Scientist: The target is a redoxin domain-containing protein, or possibly one domain of it: MAVEVGDEAPDFTLVDEENVQVRLSDLRGRNVVLLFYPFDFSPVCTTELKEITRTRGRYDAAGAEVFGVSVDSWFTHRAFKRDEQLSARLLADFHPKGAVASRYGAYVDEAGFATRLTFVIDSKGIVRRKVVSSVPEARNAEEYLEALADCPL

The starting design is a minibinder of 79 residues: NPRRLTDEEVEAMALAAYRELKAMSPADRVRRYAEVLELAEENPDYDQLAVAWNLAFTFLTFRPDADFEASLERVIRQL

Folding the sequences together gives this model.
């Protein structure tokens, strides 16, 4: 089942790059941006996550936490985040591989990675925007910020 | 569950994995990595091995000319 605008975002628990558990339902009261992407160190995701980093203050002003989600492990996320000085927390959809991406309709089974799909989720856990691009093309982060401006709280 | 390895022990496994993978053709890297992932799916004793191999494989795939040891040092030294 595809996750659409107006749906309650499917809950999950994944570890971030410091091996700390993050449960989506624990984030009520905050806006959330979930940015699914194929792999750490690859060029397009590096560009996207560095843009998020450069504009971190705008997400902070919107009361938003930004998470990148890929099939990479937490240790790989930590290396990537530190090498590129990224601000986003990076969640390891590593085991079972791509299980959370699959629930969001972002996992490409034959390729074994998540496609470039972003969900903007409001402080009550409701999906407000769904942004997609093809694998070789970066998403437009202004769409996330526009959606966040319409989120209460 | 098996003893949780320290970050330094995981680093040592990642470096060993990187050196092993670098000696292989790209096709052989994919096959070898898939074998390690299958071990971890079947036996949680191999979970941290799979973590180390994921770093080595992914870094080698997308940053083949970059300094892997320098990247590992940044992971550890910020403790």
């Amino acid at each position: 089942m595809a996750v659409e605008v107006g749906d309650e975002a499917p809950d999950f628990t994944l570890v971030d790059e410091e091996n700390v558990q993050v449960r989506l339902s624990d984030l009520r009261g905050r806006n959330v941006v979930l940015l699914f992407y194929p792999f750490d160190f690859s060029p397009v995701c590096t560009t996207e996550l560095k843009e998020i980093t450069r504009t971190r203050g705008r997400y902070d002003a919107a009361g938003a936490e930004v998470f990148g989600v890929s099939v990479d492990s937490w240790f790989t996320h930590r290396a990537f985040k530190r090498d590129e000085q990224l601000s986003a927390r990076l969640l390891a959809d590593f085991h079972p591989k791509g299980a959370v991406a699959s629930r969001y309709g972002a996992y490409v089974d034959e390729a074994g990675f998540a496609t470039r799909l972003t969900f903007v989720i409001d402080s009550k856990g409701i999906v407000r925007r769904k942004v997609v691009s093809s694998v070789p093309e970066a998403r437009n982060a202004e769409e996330y910020l526009e959606a966040l401006a319409d989120c209460p709280l | 569950n098996p003893r949780r390895l320290t970050d330094e022990e995981v680093e040592a496994m990642a470096l060993a994995a990187y050196r092993e993978l670098k000696a292989m053709s790209p096709a052989d890297r994919v096959r070898r990595y898939a074998e390690v992932l299958e071990l971890a799916e079947e036996n949680p004793d191999y979970d941290q091995l799979a973590v180390a191999w994921n770093l080595a494989f992914t870094f080698l795939t997308f940053r083949p000319d970059a300094d892997f040891e320098a990247s590992l040092e940044r992971v550890i030294r910020q403790l």

Where does it sit on the target?

Colleague: Mainly on the target's helix from Trp74 to Glu84 and the loops nearby, which carry Phe41, Asp72, Ser73 and Phe94. The binder meets this site mostly with its third and fourth helices. The structures, and the effect of every change, are computed by a model rather than measured.

Scientist: What happens on changing the binder's serine 71 to phenylalanine, in helix 4?

Colleague: Predicted binding is stronger. Serine hydrogen bonds to the target's Asp83, whereas the ring lies against Phe41, Ala79 and Asp83. Covering that partly nonpolar patch probably outweighs the hydrogen bonds lost here and at the binder's Arg63. This variant becomes the template, the best design so far, on which further changes are made and judged.

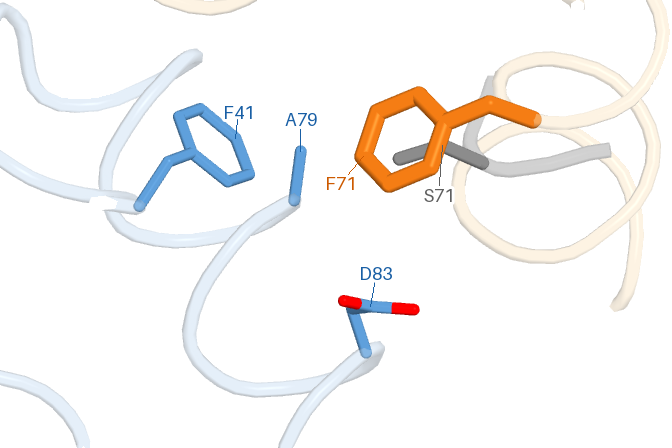
Serine 71 to phenylalanine, with the old side chain gray, the new one orange and target Phe41, Ala79 and Asp83 blue. The close-ups each come from a single predicted structure, whose polar contacts are dashed; a bond that most other predictions lack is treated as absent in the text.

Scientist: And asparagine 54 to isoleucine, in helix 3?

Colleague: That scores far below the template. Asparagine hydrogen bonds to the target's Asp72, Ser73 and Thr76, and to the backbone of Ser73. An isoleucine side chain can make none of those bonds, which may be why the model cannot place this binder reliably. Asn54 stays.

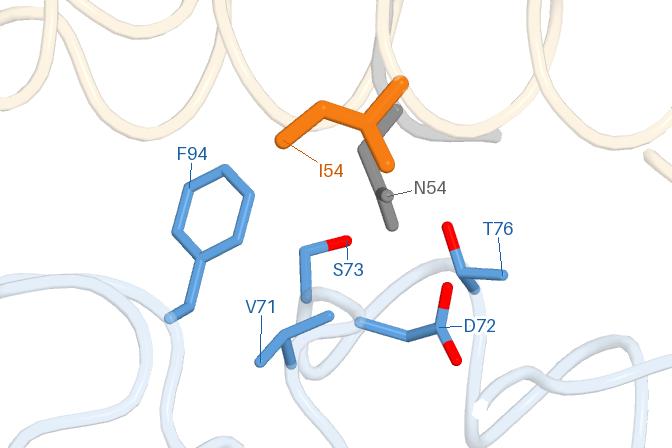
Asparagine 54 to isoleucine, overlaid on the template's pose near target Asp72, Ser73, Thr76 and Phe94.

Scientist: How does valine 10 to methionine fare, in helix 1?

Colleague: Predicted affinity increases, and Met10 joins the template. Both side chains touch the target's Phe75, but the longer, more flexible methionine may fit the ring better. The binder's Val51 also gains contact with the target's Trp74, and its Leu55 with Ala79.

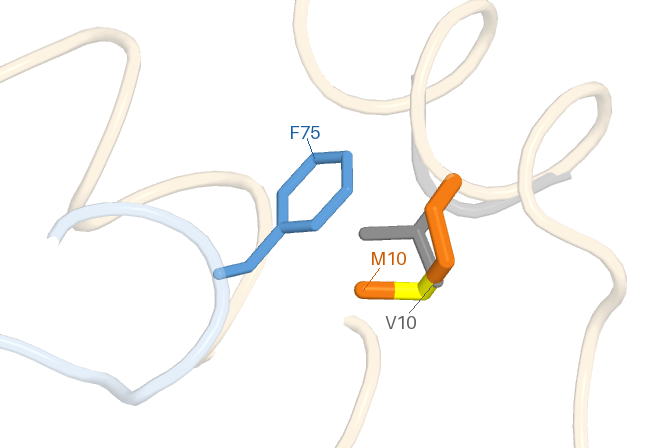
Valine 10 to methionine, beside target Phe75.

Scientist: What about threonine 58 to tyrosine in helix 3, together with arginine 74 to tyrosine in helix 4?

Colleague: The pair is predicted to be severely damaging, and neither is kept. In the template, Thr58 rests against the target's Phe41 and Arg74 forms a salt bridge with Asp83. The variant has no dependable pose. Crowding at 58 and loss of charge at 74 are both plausible causes, but this variant cannot separate them.

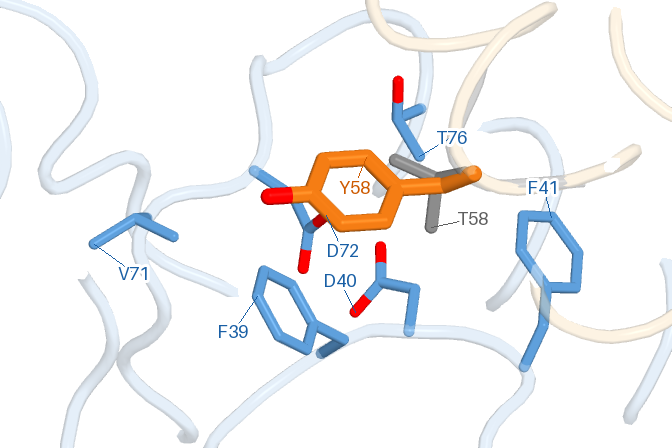
Threonine 58 to tyrosine, overlaid on the template's pose among target Phe39, Phe41, Asp72 and Thr76.

Scientist: Suppose we change asparagine 54 to threonine and phenylalanine 71 to isoleucine?

Colleague: By the model, that variant is much less likely to bind, so the template stands. Its placement is uncertain. Threonine may miss asparagine's hydrogen bonds to the target's Ser73 and Thr76, and isoleucine may cover Phe41 and Ala79 less well than a ring does. Either or both could be responsible.

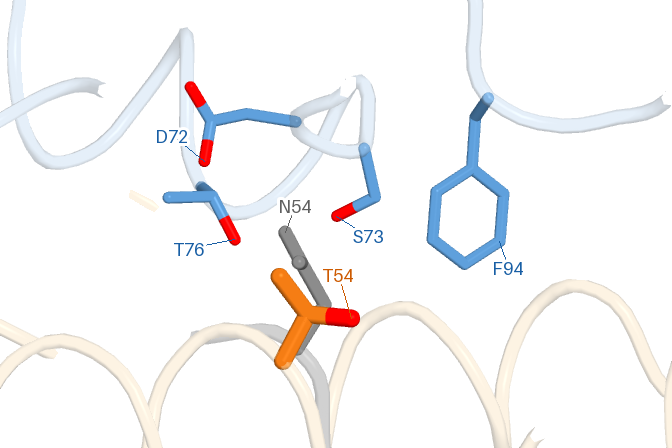
Asparagine 54 to threonine, superimposed on the template's pose by target Asp72, Ser73, Thr76 and Phe94.

Scientist: What does arginine 4 to lysine do, in the binder's opening loop?

Colleague: It scores about level with the template, which keeps Arg4. Arginine only grazes the target's Asn19 and lysine makes no lasting contact, so little seems to depend on this position.

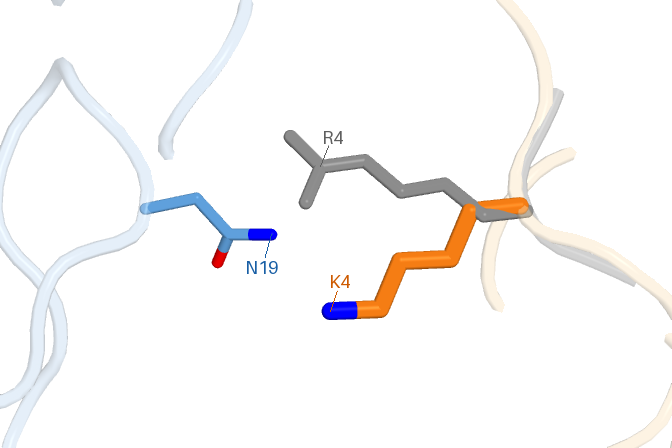
Arginine 4 to lysine, near target Asn19.

Scientist: And alanine 50 to tyrosine, in helix 3?

Colleague: Predicted binding is weaker, so alanine stays. Either residue touches the target's Phe94, but with tyrosine present, the binder's Leu37 loses its own contact with that ring. The larger side chain may be displacing a useful neighbor.

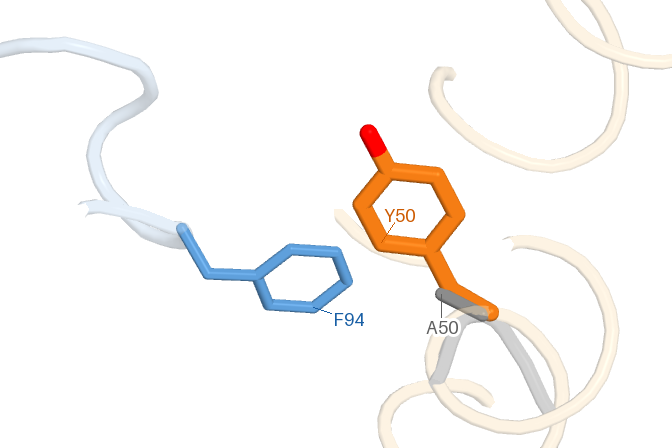
Alanine 50 to tyrosine, beside target Phe94.

Scientist: How about asparagine 54 to serine?

Colleague: It is predicted to be tolerated, with no clear gain, so the template keeps asparagine. Serine preserves the hydrogen bonds to the target's Ser73 and Thr76 and still touches Phe94. Set beside isoleucine, this suggests a need for a compact polar side chain. Threonine is polar too, but it branches next to the backbone, and its variant carries a second change.

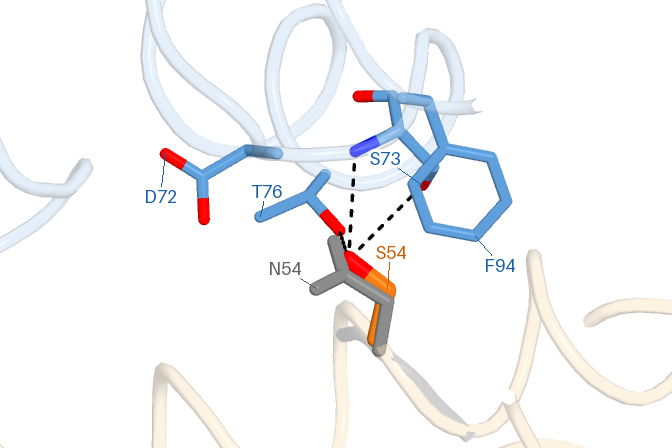
Asparagine 54 to serine, with target Asp72, Ser73, Thr76 and Phe94.

Scientist: What follows from arginine 63 to methionine, in the loop after helix 3?

Colleague: Predicted affinity decreases sharply, and the change is dropped. Arginine lies against the target's Phe41 and forms salt bridges with Asp83 and Glu84, while methionine holds no stable contact. That acidic pair appears to call for a positive partner, which a long, neutral chain cannot supply.

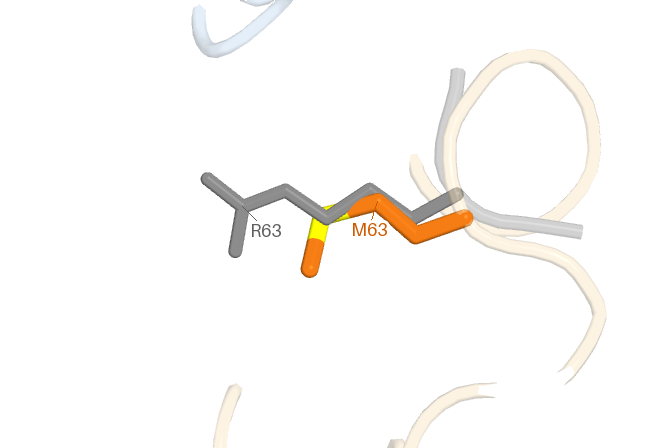
Arginine 63 to methionine, with the old binder overlaid on the new pose and no target residue near enough to draw.

Scientist: And arginine 74 to tyrosine on its own?

Colleague: This scores below the template, so Arg74 remains. The salt bridge to the target's Asp83 disappears, and tyrosine finds no steady partner. The drop is smaller than when Tyr58 accompanies it, which suggests that the change at 58 adds damage in that pair.

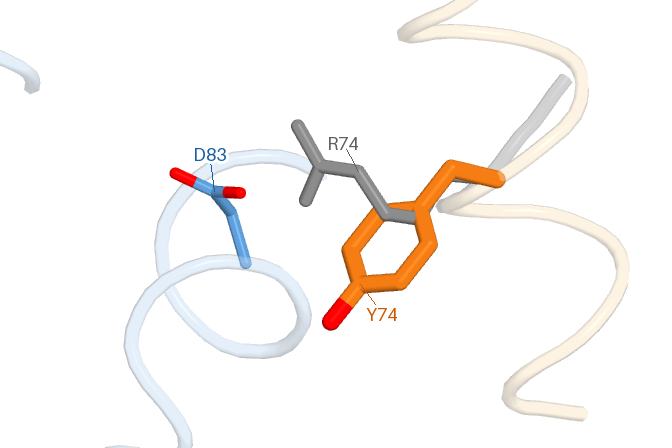
Arginine 74 to tyrosine, near target Asp83.

Scientist: What about phenylalanine 62 to isoleucine, at the end of helix 3?

Colleague: Predicted binding is about the same, and the template is unchanged. The ring spans the target's Phe39, Phe41 and Ser42, while isoleucine reaches only Phe41. The extra coverage apparently adds little.

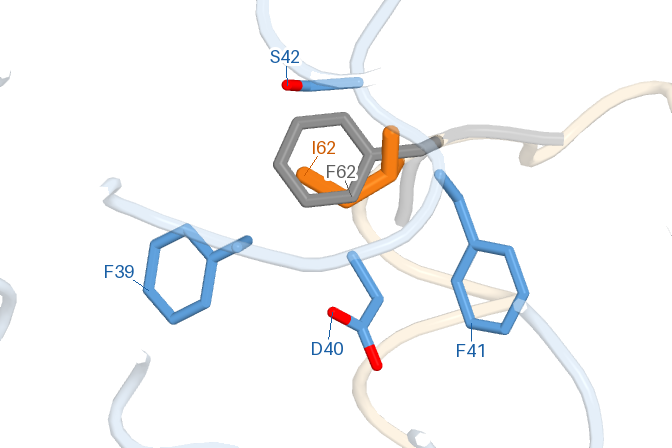
Phenylalanine 62 to isoleucine, by the target loop from Phe39 to Ser42.

Scientist: Take leucine 37 to lysine in helix 2, with valine 75 to isoleucine in helix 4. What then?

Colleague: Together they are predicted to be tolerated, but neither is carried forward. Lysine keeps leucine's contact with the target's Phe94 and adds a hydrogen bond to its backbone. Isoleucine meets the target's Ala79, Arg82 and Asp83 just as valine does. With the old contacts preserved, the added bond brings the pair no evident benefit.

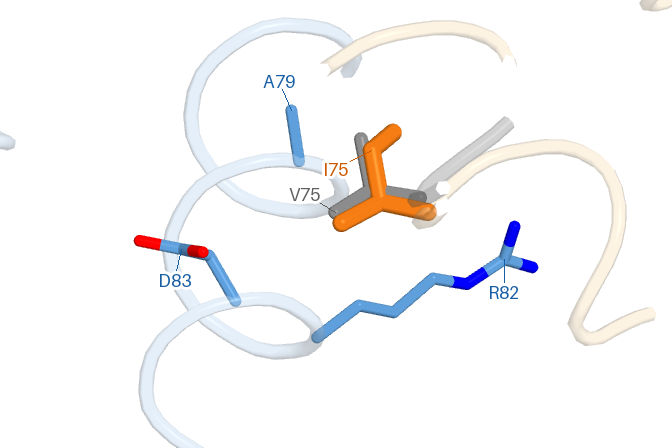
Valine 75 to isoleucine, with target Ala79, Arg82 and Asp83.

Scientist: And valine 75 to lysine?

Colleague: Predicted affinity hardly moves, and valine stays. Lysine still touches the target's Ala79, but gives up valine's other contacts and brings a positive charge close to Arg78 and Arg82. That looks unfavorable, so the contacts do not explain the result.

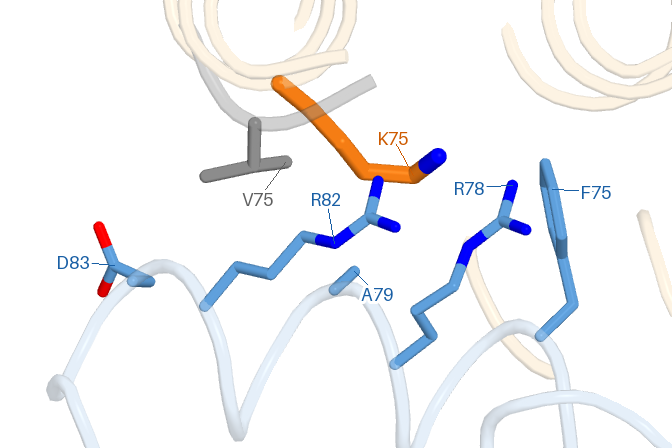
Valine 75 to lysine, among target Phe75, Arg78, Ala79, Arg82 and Asp83.

Scientist: How does phenylalanine 62 to proline compare?

Colleague: Predicted binding is far weaker, and proline is not adopted. The model finds no trustworthy arrangement for the complex. Since isoleucine is tolerated here, losing the ring is an unlikely explanation. Proline lacks a backbone amide hydrogen and may distort the end of helix 3, right beside the binder's Arg63.

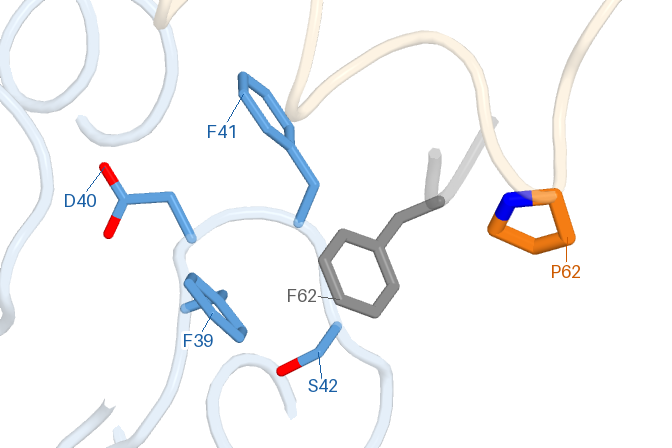
Phenylalanine 62 to proline, overlaid on the template's pose by target Phe39, Asp40, Phe41 and Ser42.

Scientist: What about aspartate 47 to leucine plus valine 51 to glutamate, both in helix 3?

Colleague: The combination is predicted to be advantageous, and both enter the template. Aspartate has no consistent partner, whereas leucine lies against the target's Phe94 and His95. Glutamate keeps valine's contacts with Ser73 and Phe94, and trades packing against Trp74 and Phe75 for a hydrogen bond to Trp74. The gain could come from the new nonpolar contact, the new bond or both.

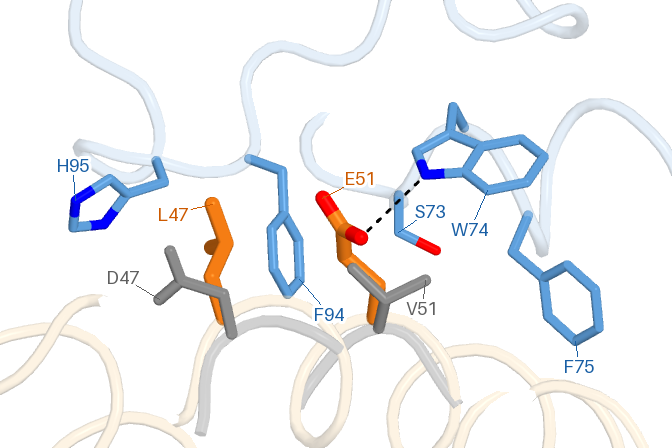
Aspartate 47 to leucine and valine 51 to glutamate, with target Ser73, Trp74, Phe75, Phe94 and His95.

Scientist: And tyrosine 33 to glutamine, in helix 2?

Colleague: By the model, it is about as likely to bind as the template, which retains tyrosine. Tyr33 only brushes the target's Phe94, so glutamine probably gives up little by losing touch.

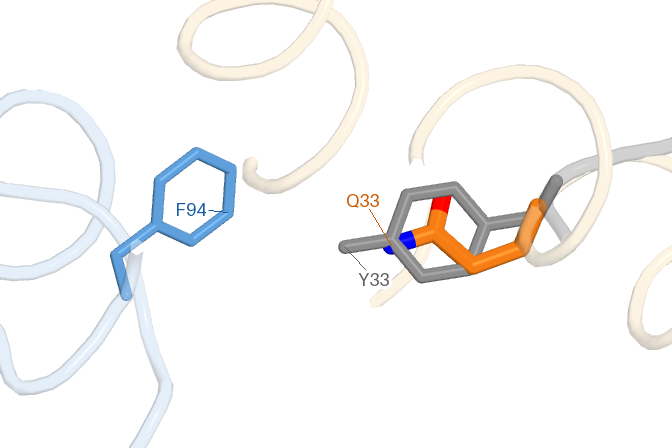
Tyrosine 33 to glutamine, near target Phe94.

Scientist: What comes of glutamate 41 to phenylalanine in helix 2, with glutamate 51 to arginine?

Colleague: That variant scores far below the template and is set aside. The binder's Glu41 just reaches the target's His95, Pro96 and Lys97, while Glu51 engages Ser73, Trp74 and Phe94. Neither replacement keeps a stable contact, the binder shifts, and its Leu47 leaves Phe94. A long, positive side chain may fit poorly at 51, though neither change is isolated.

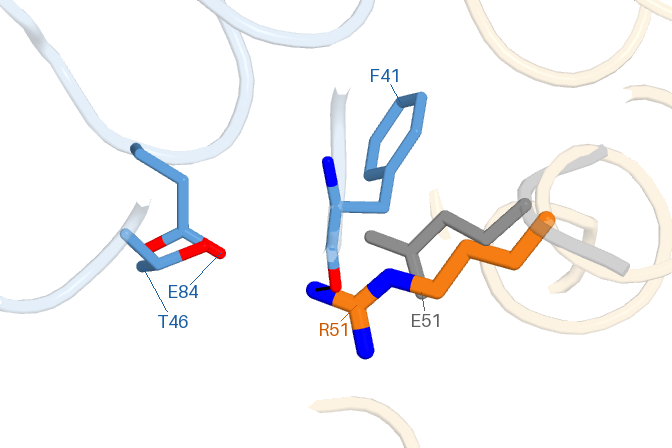
Glutamate 51 to arginine, with the old binder overlaid on the new pose and target Phe41, Thr46 and Glu84 drawn.

Scientist: How about phenylalanine 62 to valine, with isoleucine 76 to methionine in helix 4?

Colleague: Predicted affinity is essentially unchanged, so neither is taken up. Valine still touches the target's Phe39 and Phe41, though not Ser42. Methionine keeps isoleucine's contact with Phe75 but loses a backbone hydrogen bond to Arg82. Retaining nonpolar contact at both places seems sufficient.

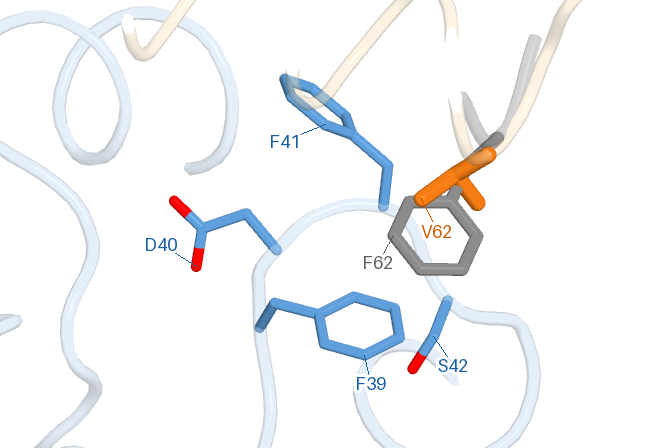
Phenylalanine 62 to valine, beside target Phe39, Asp40, Phe41 and Ser42.

Scientist: And glutamate 51 to glutamine?

Colleague: It scores on a par with the template, and glutamate stays. Glutamine makes the same contacts, including the hydrogen bond to the target's Trp74, so the negative charge appears dispensable.

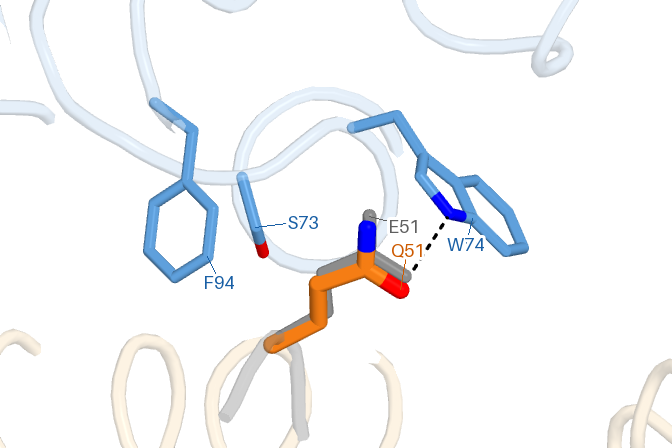
Glutamate 51 to glutamine, with target Ser73, Trp74 and Phe94.

Scientist: Which design ranks best overall?

Colleague: The one combining serine 71 to phenylalanine, valine 10 to methionine, aspartate 47 to leucine and valine 51 to glutamate. Its predicted binding is far stronger than the starting design's, and the model is confident of its interface. Its sequence is: NPRRLTDEEMEAMALAAYRELKAMSPADRVRRYAEVLELAEENPDYLQLAEAWNLAFTFLTFRPDADFEAFLERVIRQL

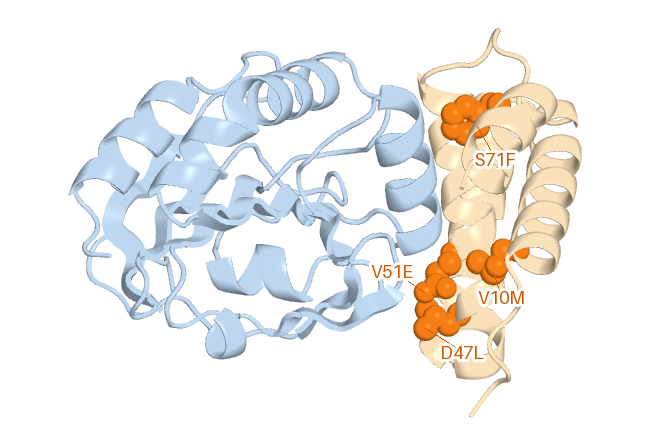
The whole final complex, with the target pale blue, the binder pale orange and side chains that differ from the start as orange spheres.

Scientist: So what does this target want from a binder?

Colleague: The predictions favor a polar center surrounded by nonpolar contacts. Binder position 54 suits asparagine or serine, bonding to the target's Ser73 and Thr76. Around it, the binder's Phe71 covers the target's Phe41 and Ala79, and Met10 covers Phe75. The binder's Leu55 and Phe59 also lie on this surface, though no variant tests them. Leu47 against the target's Phe94 is favored in combination with glutamate or glutamine at 51, bonding to Trp74. Arginines at binder positions 74 and especially 63 match the acidic patch formed by the target's Asp83 and Glu84.

Binder positions 4, 33 and 75 show some latitude, and 62 accepts smaller nonpolar residues. The predictions argue against isoleucine at 54, tyrosine at 50, proline at 62 and uncharged replacements for Arg63 or Arg74. On the less certain evidence of paired changes, they also disfavor tyrosine at 58, threonine at 54 with isoleucine at 71, and arginine at 51 with phenylalanine at 41.